Changing a nanobody's loops against a FIMAH domain

The target was a FIMAH domain-containing protein from Bacillaceae, and its sequence may represent one domain of the full protein: MNTEQLKQNIGALQQSGDIEKDAERKLLLHLTAVEQFEGKKAADKVAKHMQGFQLLLDQQKDATSLSDNAYKQLSSDTTDMIAQWD

The starting binder was a nanobody (VHH): EVQLVESGGGLVQPGGSLRLSCAASGFVFSIYNMAWYRQAPGKGRELVAGIDVRGSTDYADSVKGRFTISRDNAKNTLYLQMNSLRPEDTAVYYCAADFLYDFTDPDDIDYWGQGTLVTVSS

Predicted starting complex, target first:
């Protein structure tokens, strides 16, 4: 799991109606920052900011901007990515 | 690109007040803990005040009761209201953003601003 795959998954979930457009924008903005650390192979910063991505998912779920399906899938992807870099 | 831009610094007499602002862009402001640091000439950066994502605040003992940190997530802006200013408050003030609320090590801060100078002079 990397930021490119995660962005693709988010786009598909938005297209299926599982993510609101504004939530998609926020998720993609955060991943753009993570992508810079990923490209520099800054493992600590990638893992740290993917923990921040999980917080963002929690906030969007609480705001009802994510379906249960999107939340479960993206949370699983986030956990996998953290494990790869931690 | 991530930017933190401080403003509101200047020259003020002891006992005066200033309000600092930090405009943030390039990241999702609502999930970052925010802080103000300051650096006096010849000294290291020290934490002045912090505010977490839930709005909970923390202050250095030297500023407690005089300074108030606040955030406006709708405007992506962090504030520091500084009252009863003293000459020892003279420093460059920096806006900082960090996902983990651990402001004990400046080397671990995710993003820094460029700073705004506050001079308190009698």
């Amino acid at each position: 799991m990397n930021t490119e795959q995660l962005k693709q998954n988010i786009g598909a979930l938005q297209q299926s109606g599982d993510i609101e457009k504004d939530a998609e924008r926020k998720l993609l903005l955060h991943l753009t920052a993570v992508e810079q650390f990923e490209g520099k192979k800054a493992a600590d910063k990638v893992a740290k900011h993917m923990q921040g991505f999980q917080l963002l998912l929690d906030q969007q779920k609480d705001a009802t901007s994510l379906s249960d399906n999107a939340y479960k899938q993206l949370s699983s992807d986030t956990t996998d990515m953290i494990a790869q870099w931690d | 690109e991530v930017q933190l831009v401080e403003s509101g610094g200047g020259l003020v007499q002891p006992g005066g007040s200033l309000r600092l602002s930090c405009a943030a862009s390039g990241f999702v402001f609502s999930i970052y803990n925010m802080a103000w640091y300051r650096q006096a000439p010849g000294k290291g950066r020290e934490l002045v005040a912090g505010i977490d994502v839930r709005g909970s605040t923390d202050y250095a003992d030297s500023v407690k009761g005089r300074f108030t940190i606040s955030r406006d997530n709708a405007k992506n802006t962090l504030y520091l209201q500084m009252n009863s200013l003293r000459p020892e408050d003279t420093a460059v003030y920096y806006c900082a953003a960090d996902f983990l609320y651990d402001f004990t090590d400046p080397d671990d801060i995710d993003y820094w601003g460029q700073g705004t100078l506050v001079t308190v002079s009698s």

The site lay on the target's helices and had two kinds of surface. One was largely nonpolar, formed by Leu29, Gly52, Leu55 and Leu56, with Lys26 and Gln59 alongside. The other was charged and polar, built around Lys45, Lys48 and His49. In the starting design, the nanobody's first binding loop, CDR1, covered much of the nonpolar patch, while its third, CDR3, reached the charged one. Residues are numbered sequentially along each chain, without an antibody numbering scheme.

All structures and binding effects described here were predicted by computation, and none was measured. At each step, a script made a change to the running best, and the variant was compared with that design.

Step 1. Ile109Glu put an acidic side chain into CDR3, replacing an isoleucine that only grazed target Lys45. The variant scored about level with the starting design, which remained the running best. Glu109 made no lasting contact with the target. Opposite charges can attract, but having a lysine nearby was not enough to produce a salt bridge.

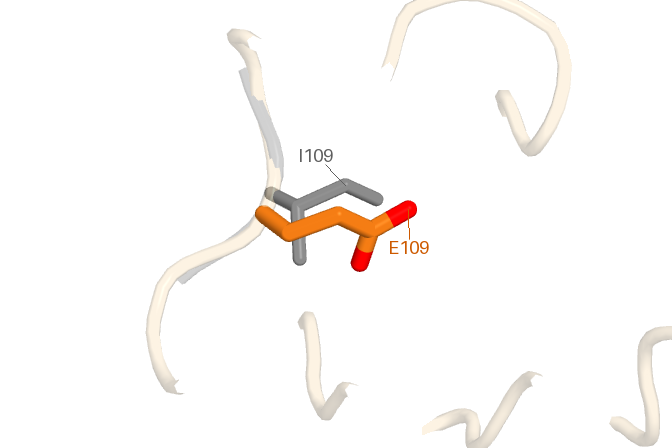
Ile109Glu is shown with the old side chain in gray and the new one in orange; target residues, blue in these close-ups, are too distant to appear here. Throughout, dashed lines are the polar contacts of just the one model drawn; the text counts only contacts that most of the models share.

Step 2. Binder Leu100, in CDR3, rested against target Lys48, and Leu100Gln gave it a polar tip. The modelled interface was essentially unchanged, and leucine stayed. Gln100 also lay against Lys48, suggesting that this contact did not require a fully hydrophobic side chain.

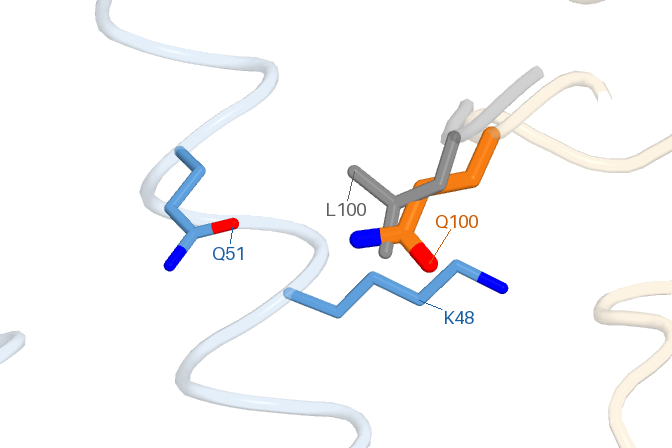
Leu100Gln is shown with target Lys48 and Gln51.

Step 3. Ile109Leu exchanged the isoleucine at the fringe of target Lys45 for its isomer. This made no appreciable difference and was not kept. Leu109 had no steady partner, while neighbouring binder Asp108 gained a salt bridge to target Lys45 and lost a backbone hydrogen bond to target Lys48. The gain and loss may have cancelled out.

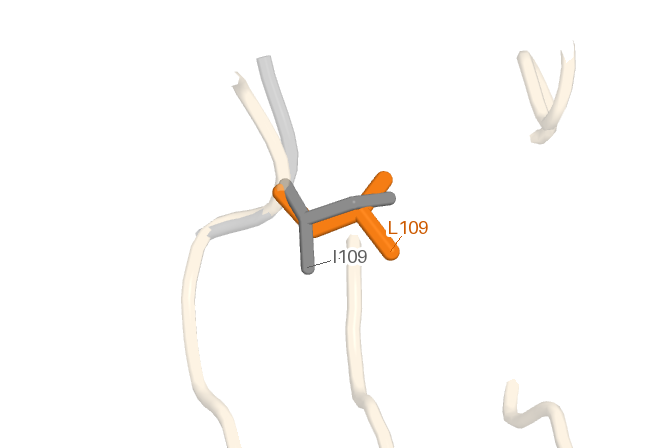
Ile109Leu is shown with no target residue close enough to draw.

Step 4. Ser30Thr added a methyl group to a CDR1 serine that hydrogen-bonded to target Gln59. The result was on a par with the running best, so serine remained. Thr30 preserved the hydrogen bond and also made a backbone hydrogen bond to Gln59. Both side chains are small and carry a hydroxyl, which probably let them do much the same job.

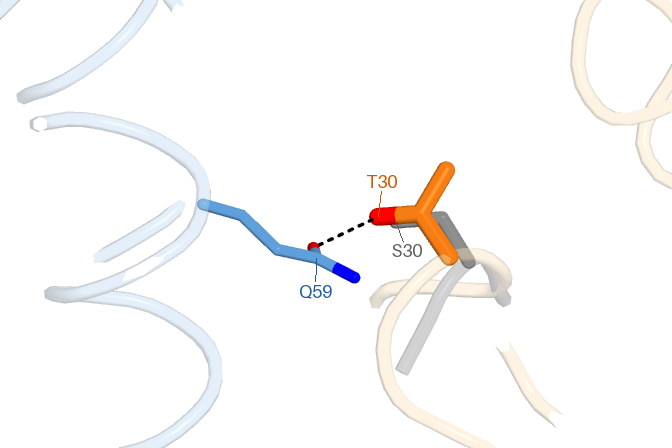
Ser30Thr is shown beside target Gln59.

Step 5. In CDR3, Asp98 formed a salt bridge with target Lys48, and Asp98Met replaced it with a longer, uncharged residue. The modelled interface deteriorated, and the change was dropped. The variant could not be placed reliably on the target, leaving its contacts unknown. Methionine cannot balance a lysine's charge, so the missing salt bridge was the likely cost.

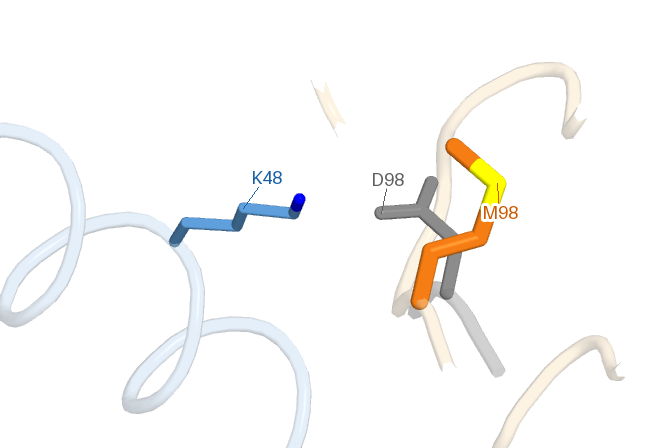
Asp98Met is shown beside target Lys48.

Step 6. Asp110Leu changed another CDR3 aspartate, which formed salt bridges with target Lys45 and Lys48 and leaned against target His49. The variant scored below the running best, and aspartate stayed. No dependable arrangement of the complex emerged. Leucine has a roughly similar branched shape but no charge, which suggests that the carboxylate was what suited this lysine-rich spot.

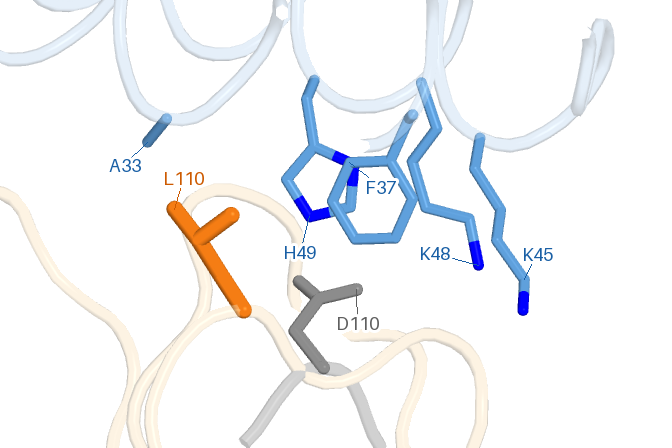
Asp110Leu is shown with target Ala33, Phe37, Lys45, Lys48 and His49.

Step 7. Ile31Arg introduced a long, positive side chain into CDR1, where isoleucine sat against target Gly52, Leu55 and Leu56. It scored below the running best and was set aside. The prediction left the binder's position uncertain. A plausible reason is that the leucine patch offered nothing to compensate for taking arginine's charged group out of water.

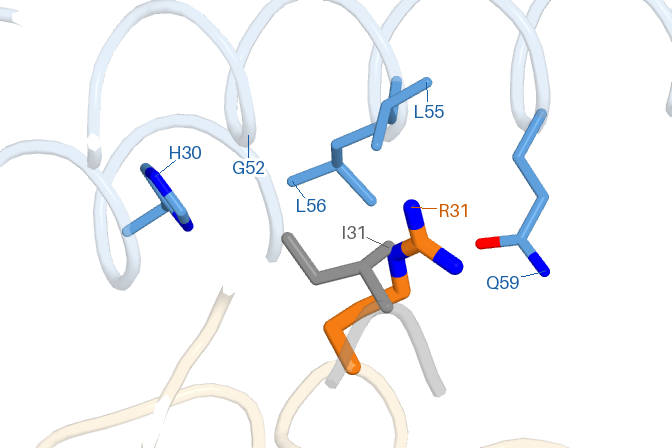
Ile31Arg is shown with target His30, Gly52, Leu55, Leu56 and Gln59.

Step 8. Val28Ala shortened a CDR1 residue nestled among target Lys26, Leu29 and Leu56. With alanine, the modelled interface deteriorated, so valine was retained. The variant had no trustworthy placement from which to read contacts. Alanine was probably too small to fill the space between the leucines and the hydrocarbon stem of the lysine.

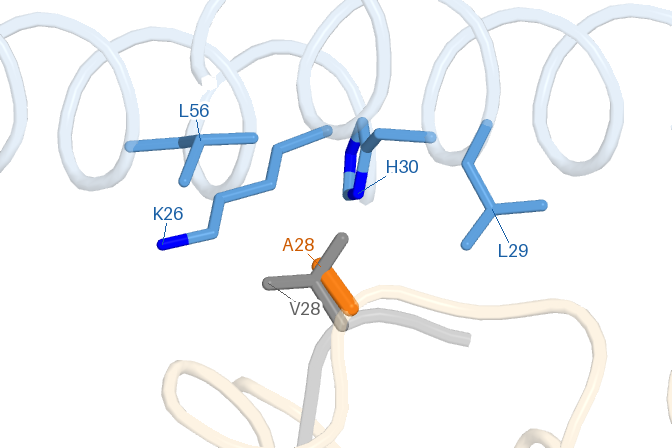
Val28Ala is shown with target Lys26, Leu29, His30 and Leu56.

Step 9. Asp102Gly removed the side chain of a CDR3 aspartate that had no consistent contact with the target. The design scored about the same, and the running best stood. Gly102 did not engage the target either. Set beside steps 5 and 6, this suggested that the loop's negative charges mattered where they paired directly with target lysines.

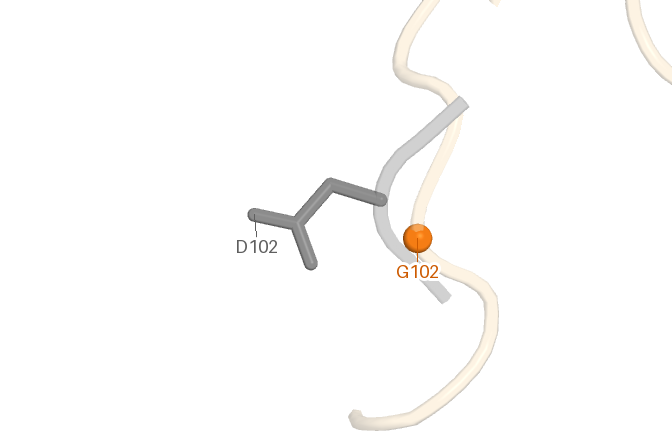
Asp102Gly is shown with no target residue near enough to include.

Step 10. Ile31Met put a flexible, unbranched side chain where isoleucine met target Gly52, Leu55 and Leu56. The modelled interface held about even, and the change was not adopted. Met31 touched the leucines but not Gly52. Binder Val28 lost target Leu56, while binder Phe99 traded target Gln51 and Leu55 for His30, His49 and a backbone hydrogen bond to Lys48. Methionine seemed to be accommodated through a rearrangement with no net benefit.

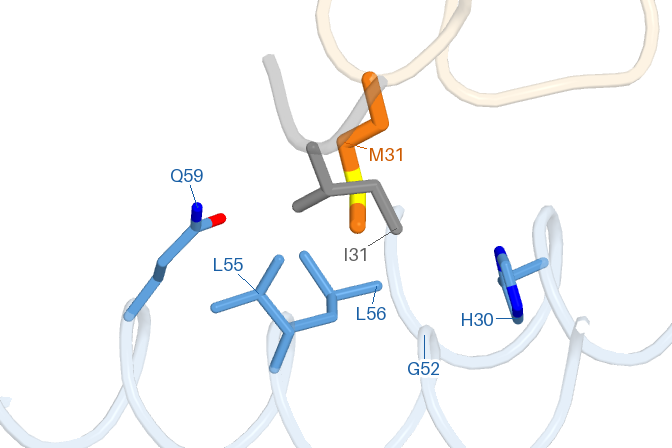
Ile31Met is shown with target His30, Gly52, Leu55, Leu56 and Gln59.

Step 11. Ile31Gln presented a neutral amide to the same target patch of Gly52, Leu55 and Leu56. This variant scored below the running best and was discarded. Its position on the target was unresolved. Glutamine resembles methionine in length and flexibility, so polarity was the likeliest explanation for their different results.

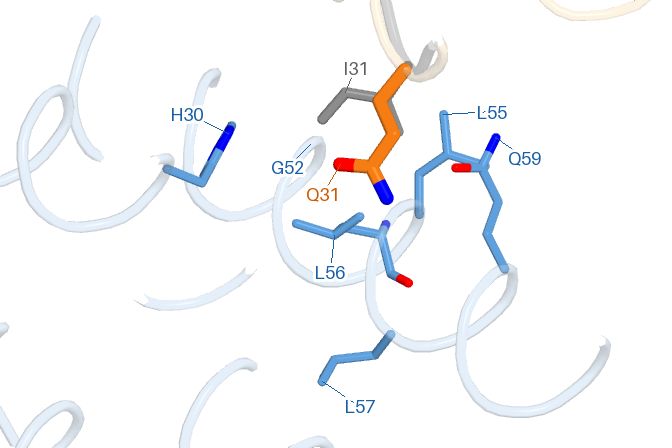
Ile31Gln, laid onto the earlier design's pose, is shown with target His30, Gly52, Leu55, Leu56, Leu57 and Gln59.

Step 12. Tyr101Lys replaced a CDR3 aromatic residue that had no steady contact with the target. The modelled interface improved greatly, and this variant became the running best. Lys101 had no steady target partner either, but other contacts shifted. Target His49 gained packing from binder Phe99 and Tyr111 and a hydrogen bond from binder Asp110, while losing its hydrogen bond to binder Tyr32. Phe99 also left target Gln51 and Leu55. The loop may have settled more favorably around His49, although no direct contact explained the gain.

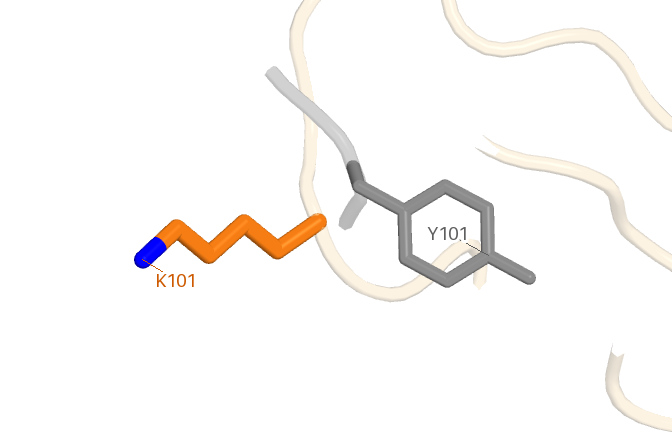
Tyr101Lys is shown with no target residue within drawing distance.

Step 13. In the design now carrying Lys101, Ile31Leu moved the branch point of a side chain that touched target His30, Gly52, Leu55 and Leu56. The variant scored far below the running best, so isoleucine stayed. No reliable complex was predicted. Hydrophobicity alone was apparently insufficient here: leucine's fork may have fitted poorly where flexible methionine could adapt, though methionine was tested before Tyr101Lys.

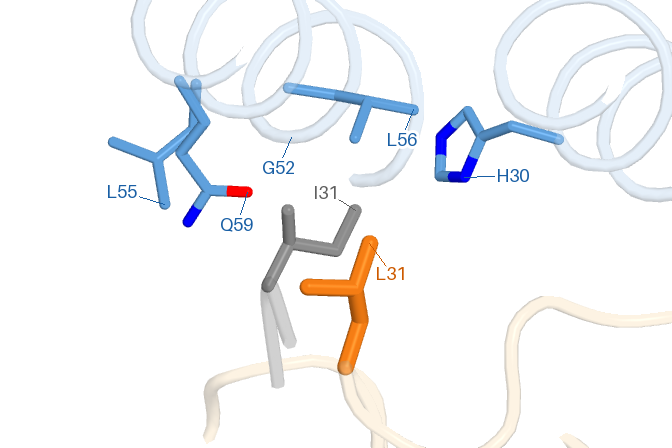
Ile31Leu is shown with target His30, Gly52, Leu55, Leu56 and Gln59.

Step 14. Tyr32Phe removed the hydroxyl from a CDR1 tyrosine that by now only brushed target His30 and His49. It scored above the running best and was carried forward with Lys101. Phe32 showed no persistent target contact in this model, so the contacts did not account for the result. One possibility is that the hydroxyl, having lost its hydrogen bond in step 12, had become an unsatisfied polar group near the interface.

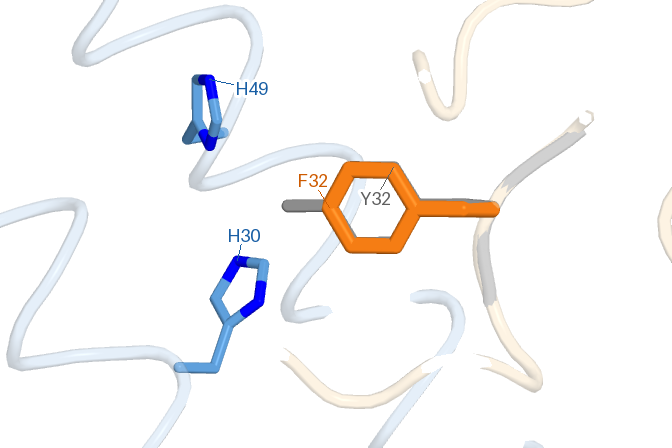
Tyr32Phe is shown with target His30 and His49.

Step 15. Binder Phe99, in CDR3, lay against target Lys48, His49 and Gly52, and Phe99Ile swapped its ring for a smaller, branched side chain. The modelled interface improved, and the change joined the running best. Ile99 touched the same residues, while binder Asp110 lost its packing against target Lys45 but kept the salt bridge. With no new partners to explain the gain, a better fit of the compact side chain is only a guess.

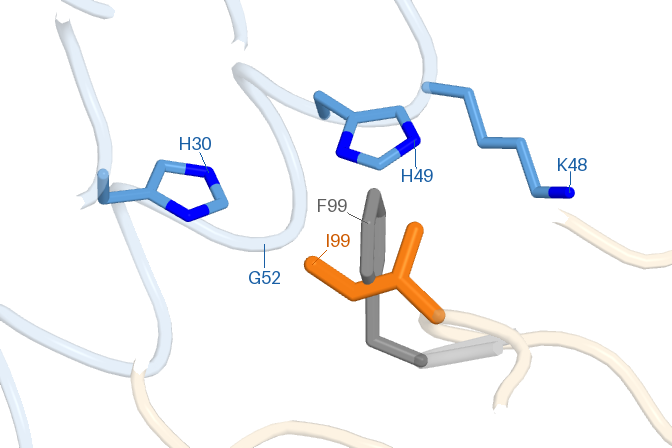
Phe99Ile is shown with target His30, Lys48, His49 and Gly52.

Step 16. Ser30Phe placed an aromatic ring where the binder's serine made side-chain and backbone hydrogen bonds to target Gln59. The variant scored below the running best and was not kept. Phe30 lay against target Lys26, Leu56 and Gln59, but the hydrogen bonds were gone. Binder Val53, in CDR2, lost target Leu55, and binder Lys101 came close to the like-charged target Lys48. These costs probably outweighed both the added packing and a new backbone hydrogen bond between binder Asp108 and target Lys45.

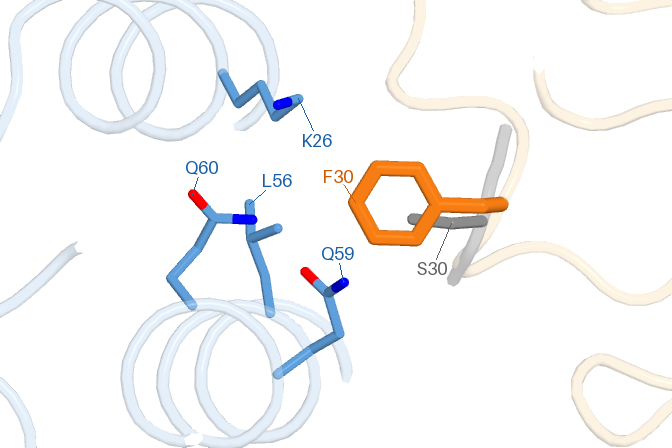
Ser30Phe is shown with target Lys26, Leu56, Gln59 and Gln60.

Step 17. Phe27Leu reduced the size of a CDR1 residue in glancing contact with target Leu29. The two designs scored about alike, leaving the running best in place. Leu27 touched Leu29 just as lightly, and binder Asp110 lost its hydrogen bond to target His49 without an evident penalty. Position 27 seemed too peripheral for this swap to matter much.

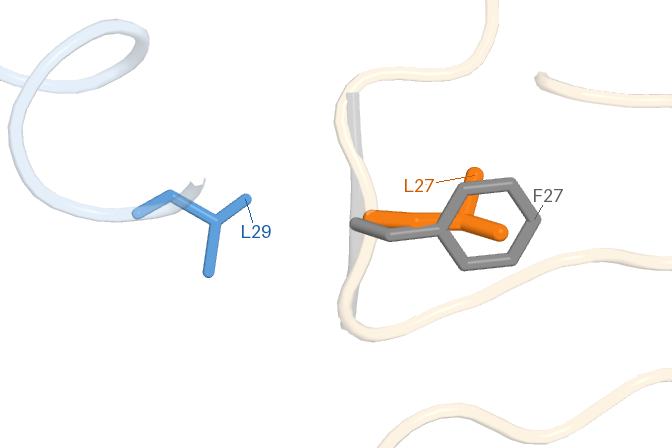
Phe27Leu is shown beside target Leu29.

The overall best design carried Tyr32Phe + Phe99Ile + Tyr101Lys. It scored far above the starting design, and its interface was predicted with confidence.

Its sequence was: EVQLVESGGGLVQPGGSLRLSCAASGFVFSIFNMAWYRQAPGKGRELVAGIDVRGSTDYADSVKGRFTISRDNAKNTLYLQMNSLRPEDTAVYYCAADILKDFTDPDDIDYWGQGTLVTVSS

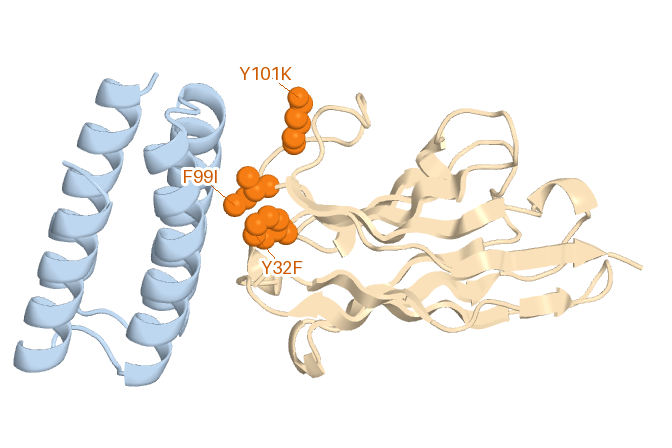
The whole final complex is shown with the target in pale blue, the binder in pale orange and the side chains of Tyr32Phe + Phe99Ile + Tyr101Lys as orange spheres.

On the target's nonpolar patch, the predictions favored closely fitting hydrophobic side chains. In the final model, binder Val28 met target Lys26, Leu29 and Leu56, and binder Ile31 met target His30, Leu55 and Leu56, with binder Val53 also reaching Leu55. Position 28 needed more bulk than alanine offered. Position 31 tolerated methionine but not arginine, glutamine or even leucine, so shape appeared to count as well as hydrophobicity. At binder position 30, a small residue able to hydrogen-bond to target Gln59, serine or threonine, was preferred to a bulky ring.

On the charged patch, the predictions favored acidic partners: binder Asp98 for target Lys48, and binder Asp110 for target Lys45 and Lys48. Between the patches, isoleucine was preferred to phenylalanine at binder position 99, and phenylalanine to tyrosine at position 32, where the ring rested on target His49 in the final model. Lysine at binder position 101 gave the largest predicted gain, apparently indirectly, while the changes tried at 27, 100, 102 and 109 mattered little. For predicted binding, the things to avoid were replacing the paired aspartates with nonpolar residues, giving up the hydrogen bonds to target Gln59, and disturbing the fit of binder Val28 and Ile31.